The most distinctive residue of this site is an arginine on a strand of the target, with a glutamate on a nearby strand close enough for one binder side chain to reach both. Around this charged pair lie loops rich in glycine, proline and leucine, and a helix that offers another glutamate. The target is a Uma2 family endonuclease from a Bryobacterales bacterium, and the binder is a 70-residue miniprotein. Structures and binding effects alike are computed here, plausible estimates from a prediction model that no experiment has tested.

Target sequence: MVMSSTTLVPVEEYLRYSEKPNCEYKDGVVYPKAMPAKFHSIIQSALLMLLRAQGVRPLPELTVRISATKYLVPDVVVASRFPGPYPTEPVQLCCEILSPEDRLVAMLGKCEEYHAWGVPFCWVIDPVKRTAWEYHSGLEPLRVATDLRAGELAVNLEELFSELDSGPI
Starting binder sequence: MKIVLTPEELIKLIKENLPKIPEEILIKRLEKLPVMPIPFPDKEDGKKYVAEFKREGDKWVLKDKREVIQ

A model of the two together, with the target as the first chain:
Amino acid sequence: MVMSSTTLVPVEEYLRYSEKPNCEYKDGVVYPKAMPAKFHSIIQSALLMLLRAQGVRPLPELTVRISATKYLVPDVVVASRFPGPYPTEPVQLCCEILSPEDRLVAMLGKCEEYHAWGVPFCWVIDPVKRTAWEYHSGLEPLRVATDLRAGELAVNLEELFSELDSGPI
Amino acid sequence: MKIVLTPEELIKLIKENLPKIPEEILIKRLEKLPVMPIPFPDKEDGKKYVAEFKREGDKWVLKDKREVIQ
């Protein structure tokens, strides 16, 4: 896609980026990721811990190559294996955690991209509102009451969000 | 009692409960998804639920009913 007011970046140039913060890439356009706030980081850390306790190996901030021209960075991913430096085949679960500048609609758009790539489960978590959503493509997003589920994985929301209330952070 | 649906029966159930979904999109998703949550109306108790169907071979088996907020 060509954006009339944006200089396009060749994908080979994007792959050589070492800029901070991490960037995403879609069809010639480089997108900086939102700066994570404390609540985003707490939830990301808690989510990794709770998923790892269930016998999977979640990874934070891993770039995924959805197509030759699309590189996205889910906040947390789960897969049975991680070949190469970046997944080029769909992972099992992609999780997005809202930062203050993120919009739910934008994160649901990322979930649709993961789903179209072949990811069967996508979660969106809002640390400020303490709400959690399961994305199911073509359906309204489900705001879950008790836990987030992805097949046999389940993350209890009370356990997850209680980390926001824990001292001495 | 075990509720088991063919893909055609599941598509019909989804269309009856979620009439805004284009059928061709739904068919493509059912080929790839291991689980399909189907919302149903909150009536007697004022709560909302999803019926979770899991793919087992060429059939869809109802595995759980789960409360949701939306």
């Amino acid at each position: 896609m060509v954006m009339s007011s944006t200089t396009l970046v060749p994908v080979e140039e994007y792959l050589r980026y070492s800029e901070k913060p991490n960037c995403e890439y879609k069809d010639g356009v480089v997108y900086p990721k939102a700066m994570p706030a404390k609540f985003h980081s707490i939830i990301q850390s808690a989510l990794l811990m709770l998923l790892r306790a269930q016998g999977v190996r979640p990874l934070p901030e891993l770039t995924v190559r959805i197509s030759a021209t699309k590189y996205l960075v889910p906040d947390v991913v789960v897969a049975s294996r991680f070949p190469g430096p970046y997944p080029t085949e769909p992972v099992q679960l992609c999780c997005e955690i809202l930062s203050p500048e993120d919009r739910l609609v934008a994160m649901l758009g990322k979930c649709e991209e993961y789903h179209a790539w072949g990811v069967p489960f996508c979660w969106v978590i809002d640390p400020v509102k303490r709400t959690a959503w399961e994305y199911h493509s073509g359906l309204e997003p489900l705001r879950v009451a008790t836990d987030l589920r992805a097949g046999e994985l389940a993350v209890n929301l009370e356990e997850l969000f209680s980390e926001l209330d824990s001292g001495p952070i | 009692m075990k509720i088991v649906l063919t893909p055609e029966e599941l598509i019909k159930l989804i269309k009856e409960n979620l009439p805004k979904i284009p059928e061709e999109i739904l068919i493509k998703r059912l080929e790839k998804l291991p689980v399909m949550p189907i919302p149903f109306p909150d009536k007697e108790d004022g709560k909302k639920y999803v019926a979770e169907f899991k793919r087992e071979g060429d059939k869809w088996v109802l595995k759980d009913k789960r409360e949701v907020i939306q």

The arginine is R149 and its glutamate neighbour is E134. In the starting model, binder R66 forms a salt bridge with E134 and packs against R149, while binder E52 and D64 each form a salt bridge with R149. Binder R29 pairs with target E112 on the helix. Binder L18, I21, L33, P34, V35, M36, P37 and V50 supply mostly nonpolar contacts to target P120, F121, L139, L142 and their neighbours. Each mutant below is compared with the parent, the best design at that point.

The first substitution is R29Y, on the binder's second helix. In the parent, R29 forms a salt bridge with target E112 and hydrogen bonds to S137, both side chain and backbone. By the score, the mutant is level with the parent, which is kept. Y29 still packs on S137 but loses the charged pairing, and contacts from L18, I21 and L33 also disappear. The contacts alone do not explain why so much loss costs so little.

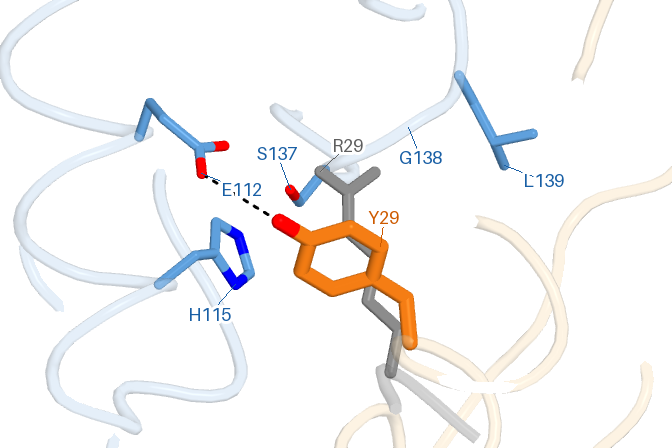
Binder R29Y near target E112, H115, S137, G138 and L139, with the old side chain gray, the new one orange and target residues blue. In every panel, a dashed line is a polar contact in that particular model; only those that persist from model to model count as bonds in the text.

The next mutant joins R29N + V68I. R29 makes the contacts just described, and V68, in a loop near the binder's C-terminus, only grazes target R143 and A145. The pair leaves the predicted ranking essentially unchanged, and the parent stays. N29 hydrogen bonds to H115 and to the backbone of S137, while I68 makes only marginal contact. The new polar contacts at N29 possibly offset the lost salt bridge.

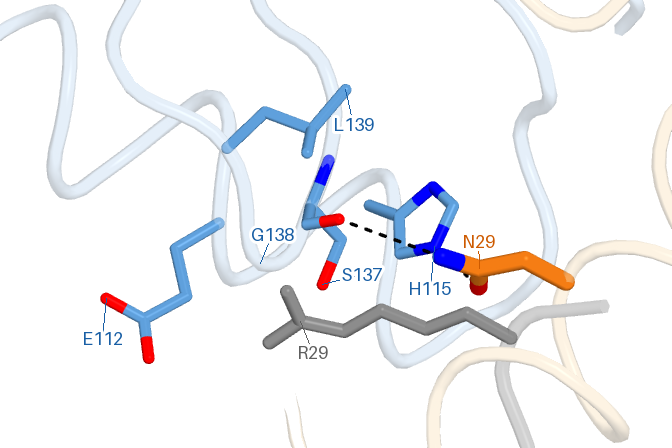
Binder R29N near target E112, H115, S137, G138 and L139.

E52R + E67I changes two strand residues. E52 forms a salt bridge with target R149, though it also sits near the like-charged E134; E67 lightly touches A145. The modelled interface deteriorates greatly, and the parent is retained. The model finds no reliable placement for this mutant, so new contacts cannot be read. Putting a positive charge near R149 is a likely problem, but the share owed to E67I is unknown.

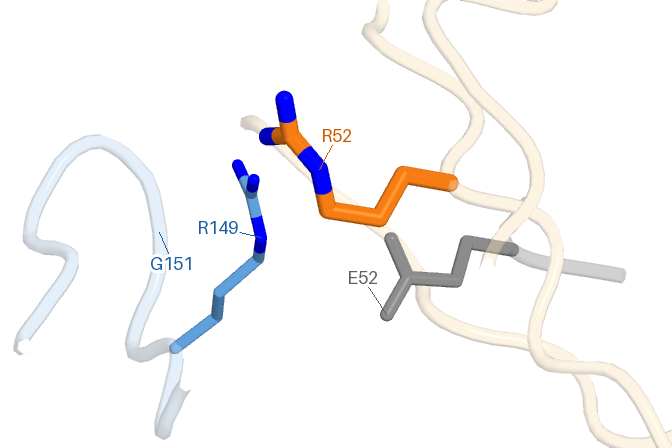
Binder E52R near target R149 and G151.

R29K returns to the helix position, where R29 pairs with E112 and bonds to S137. This mutant ranks about even with the parent, which carries on unchanged. K29 hydrogen bonds to S137 and packs on S137 and G138, but no salt bridge with E112 is modelled. Retained contact with S137 may be enough to hold the ranking.

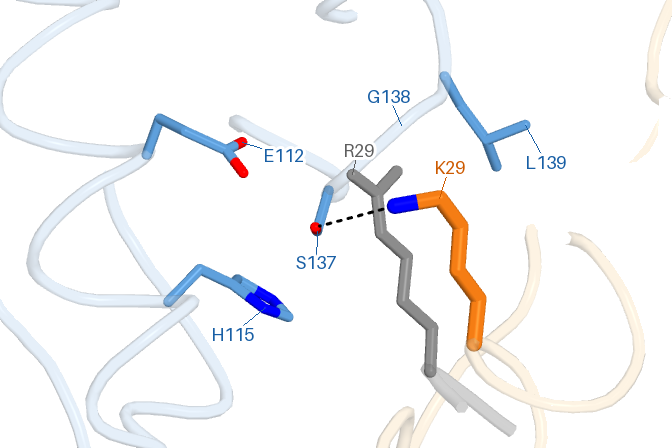
Binder R29K near target E112, H115, S137, G138 and L139.

With D64Q + E67V, the substitutions fall on the binder's third strand. D64 forms a salt bridge with target R149, and E67 makes slight contact with A145. The combination ranks worse than the parent and is not carried forward. No dependable pose emerges. Glutamine is polar but uncharged, so losing the attraction to R149 is a plausible cause, although the two substitutions are not separated.

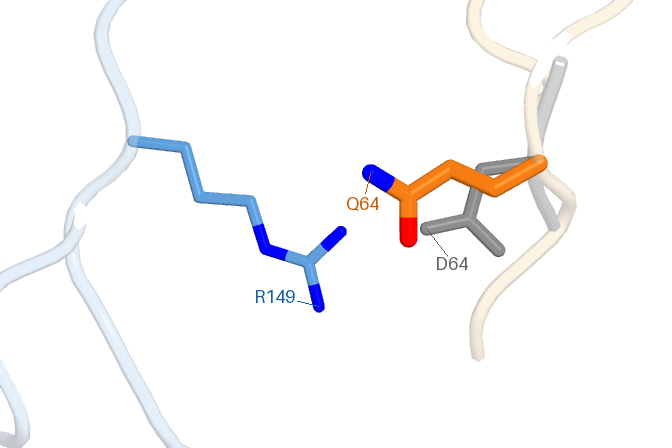
Binder D64Q near target R149, with the mutant laid onto the parent's pose.

R66N tests the residue that spans the charged pair. R66 forms a salt bridge with target E134, hydrogen bonds to the backbone of D147 and packs on R149, despite the like charge there. The mutant is inferior by the score, so the parent stands. Its placement is too uncertain to list new contacts. Asparagine is shorter and uncharged, which probably leaves E134 without its partner.

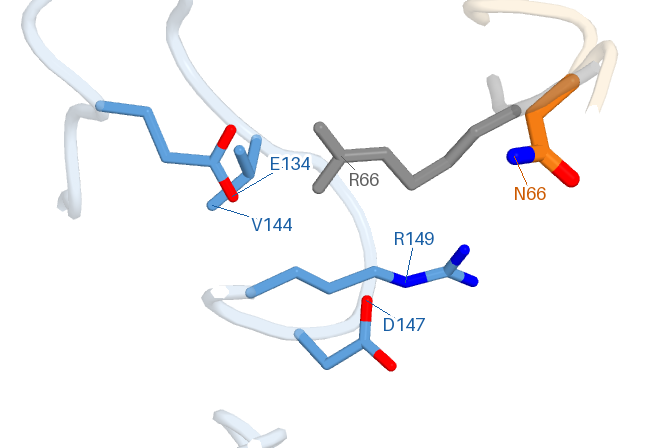
Binder R66N near target E134, V144, D147 and R149, with the mutant laid onto the parent's pose.

R66K keeps a positive charge at the same position, in place of the arginine that contacts E134, D147 and R149. It is expected to reduce affinity, and the parent remains in place. Here too the model gives no trustworthy pose. Since lysine is also positive, charge alone appears insufficient; the broader arginine side chain may matter.

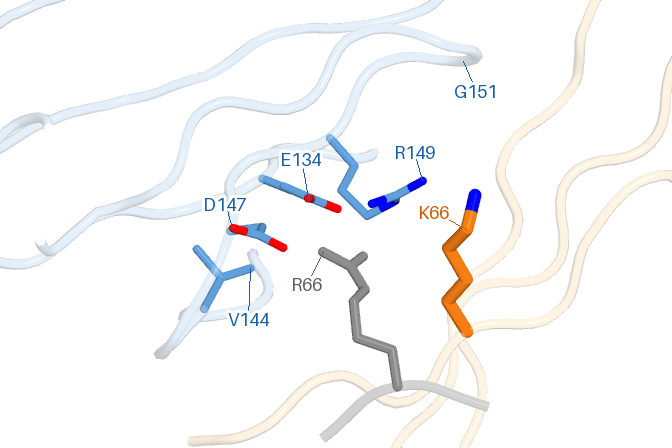
Binder R66K near target E134, V144, D147, R149 and G151.

P34A + R66K adds a loop substitution to the previous one. P34 packs on target P120 and F121, and R66 has the contacts already given. The double mutant ranks worse, and the parent is unchanged. Its pose is again unreliable. Because R66K alone already lowers the ranking, this result says little about P34A.

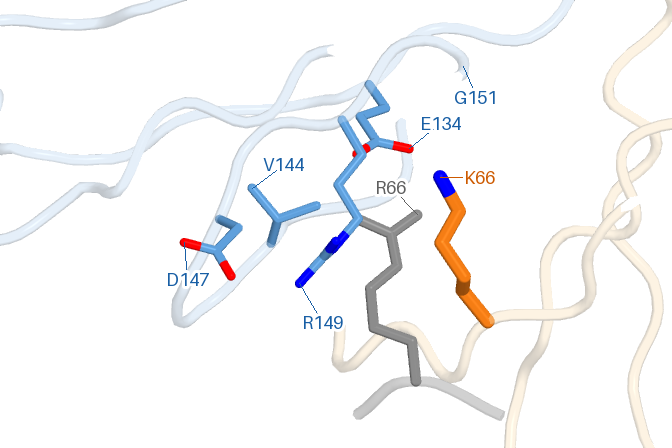
Binder R66K, from the double mutant with P34A, near target E134, V144, D147, R149 and G151.

K2P + K48I touches two lysines, one in the N-terminal loop and one on the second strand, neither with a steady contact to the target. The mutant is far superior by the score and becomes the new parent. I48 now packs on target L142, while P2 still touches nothing steadily. The whole pose shifts: R29 gains A116 and L33 gains G118 and V119, whereas P34 loses F121, V50 loses L142, and E52 no longer sits near E134. A nonpolar side chain suits L142 better than lysine does, a likely contribution, but K2P is not tested apart.

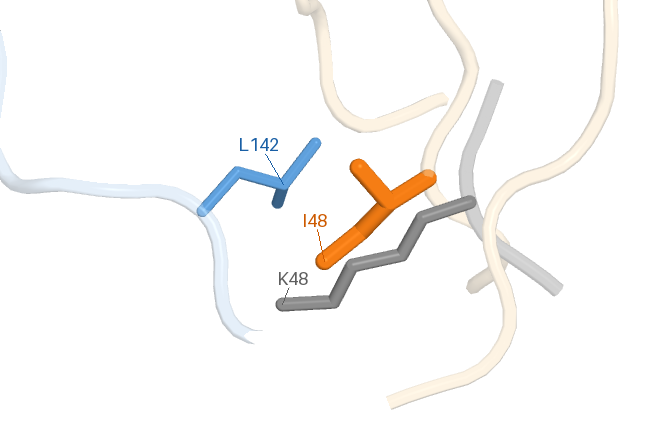
Binder K48I near target L142, with the earlier binder laid onto the mutant's pose.

On this new parent, R29Y + R66H replaces two arginines. R29 pairs with E112, bonds to S137 and packs on H115 and A116; R66 pairs with E134 and packs on R149. The modelled interface deteriorates sharply, and the parent is kept. Y29 hydrogen bonds to the backbone of H115 and A116, and H66 still bonds to E134 and packs on R149. D64 even gains a salt bridge with R149, while L33 loses V119. These contacts do not account for so large a drop, and the two effects cannot be divided.

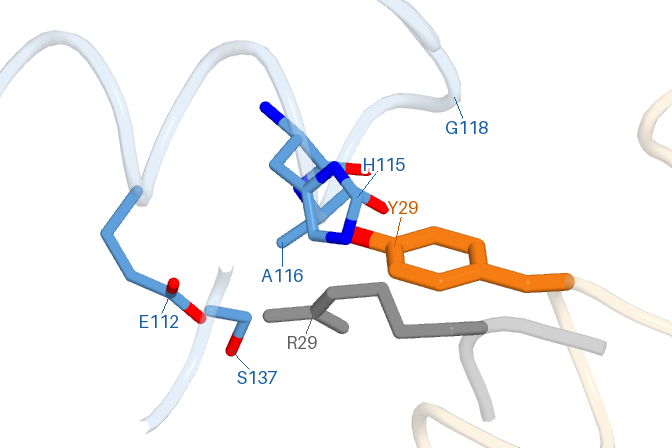
Binder R29Y, from the double mutant with R66H, near target E112, H115, A116, G118 and S137.

L18I + I69V swaps nonpolar residues for close relatives. L18 packs on target L139; I69 packs on T146 and shares a backbone hydrogen bond with A145. There is no meaningful change in the predicted ranking, so the parent continues. Both new side chains keep those contacts, though V50 loses H136. Similar size and polarity probably explain the tolerance.

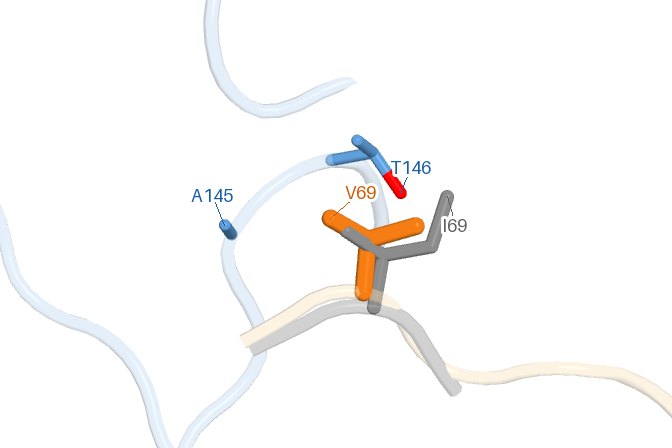
Binder I69V near target A145 and T146.

V50W places a large aromatic ring on the second strand, where V50 packs on target H136. The mutant ranks far worse and is set aside for the parent. The model offers no credible pose to inspect. Tryptophan is much bulkier than valine, so crowding is a reasonable suspicion.

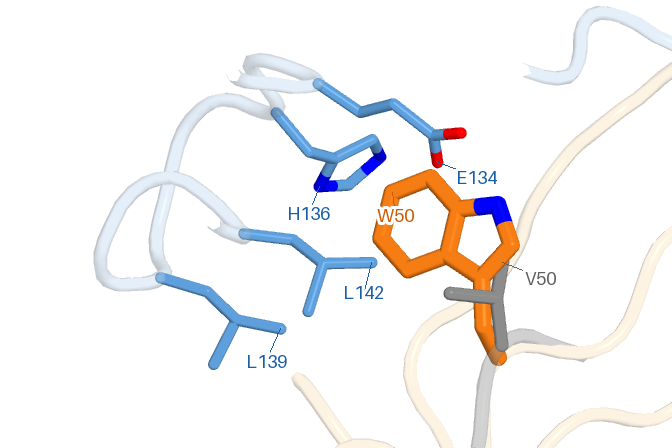
Binder V50W near target E134, H136, L139 and L142.

I21W + K32Y introduces two aromatic residues. I21, in a loop, packs on target L139; K32, on the second helix, skims A116, W117 and G118. A large loss of affinity is predicted, and the parent holds its place. Its pose cannot be trusted. Added bulk may disturb the fit, but neither substitution can be singled out.

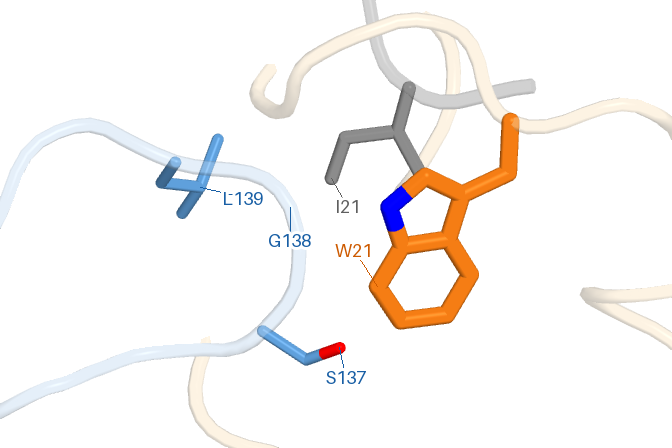
Binder I21W near target S137, G138 and L139, with the mutant laid onto the parent's pose.

I69E puts a charge where I69 packs on target T146 and shares its backbone hydrogen bond with A145. By the score the mutant is far inferior, and the parent stays. E69 keeps the backbone bond but loses the packing on T146. A charged side chain probably suits this contact poorly, whereas valine, tried alongside L18I, preserves it.

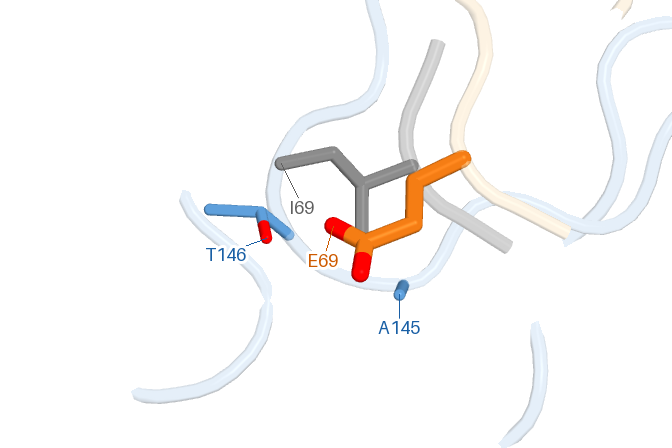
Binder I69E near target A145 and T146.

L18H exchanges a nonpolar loop residue for a polar, aromatic one. L18 packs on target L139. The mutant ranks better than the parent and takes its place. H18 keeps the contact with L139, I38 now packs there too, and P39 reaches L142, while V50 loses H136. The added nonpolar contacts nearby may help, though why histidine brings them is not clear.

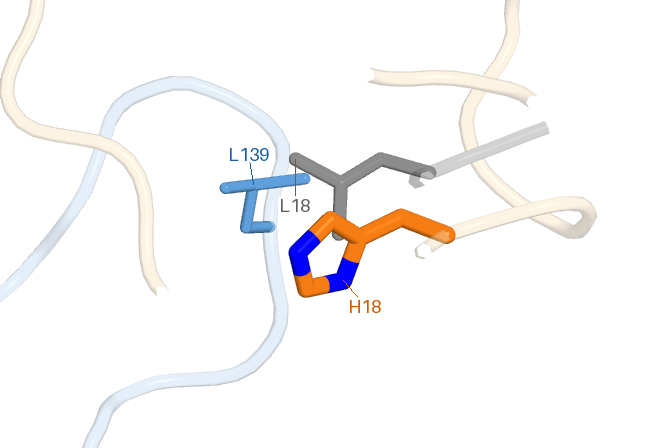
Binder L18H near target L139.

L33P + R55K pairs a loop substitution with one on the second strand. L33 packs on target G118, V119 and P120; R55 has no steady contact. The modelled interface worsens severely, leaving the parent in place. P33 retains G118 and P120 but loses V119, and K55 still touches nothing steadily. Elsewhere R29 gains a bond to the backbone of S137 but loses A116, P34 loses P120 and I38 loses L139. Reduced nonpolar contact is a plausible reason, with the roles of the two substitutions unresolved.

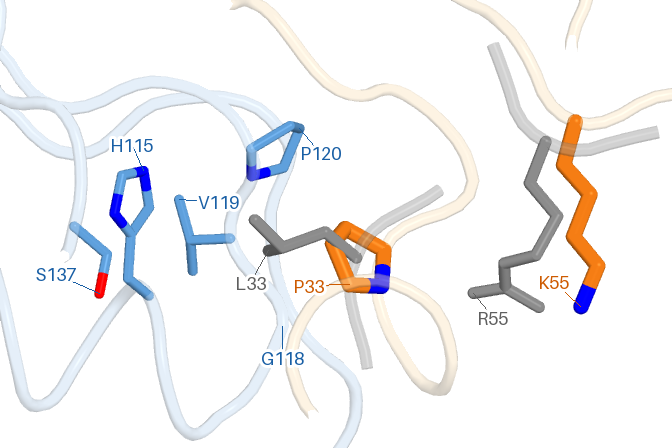
Binder L33P and R55K, with target H115, G118, V119, P120 and S137.

The best design overall is therefore the L18H mutant, which also carries K2P and K48I. It ranks far better than the starting design, and its interface is modelled with confidence.

Final binder sequence: MPIVLTPEELIKLIKENHPKIPEEILIKRLEKLPVMPIPFPDKEDGKIYVAEFKREGDKWVLKDKREVIQ

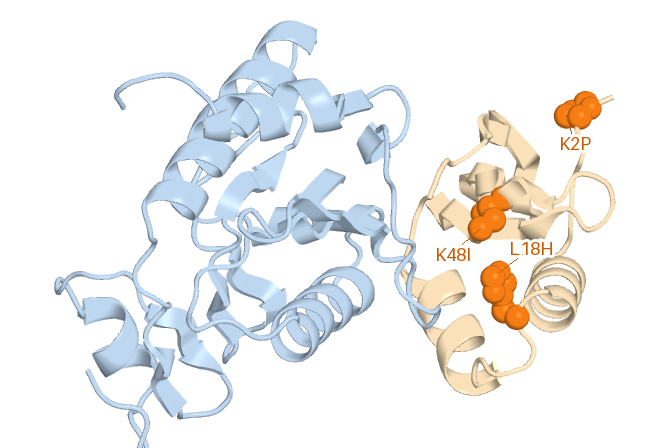
The whole final complex, with the target pale blue, the binder pale orange and the side chains that differ from the start shown as orange spheres.

What the predictions favor at this target is, first, an arginine at binder position 66, where it can pair with E134 and pack on R149. Asparagine and lysine each rank worse there, and histidine fares badly in company with R29Y. Acidic residues at 52 and 64 suit the positive R149, but each was changed together with E67, so that advice is tentative. Position 29 is more forgiving: tyrosine and lysine alone, and asparagine beside V68I, all hold level on the starting design, so the salt bridge with E112 does not appear essential there.

Around the charged pair, the target wants nonpolar side chains of fitting size. Position 69 favors isoleucine, apparently tolerates valine, and should not carry glutamate. Isoleucine at 48 gives L142 a nonpolar partner, within a pair of substitutions that ranks far better. Leucine at 33 covers G118, V119 and P120, and proline there is a doubtful replacement. Valine at 50 should not become tryptophan, and large aromatics at 21 and 32 are a risk when introduced together. Position 18 shows that a contact with L139 need not come from a purely nonpolar residue, since histidine ranks above leucine.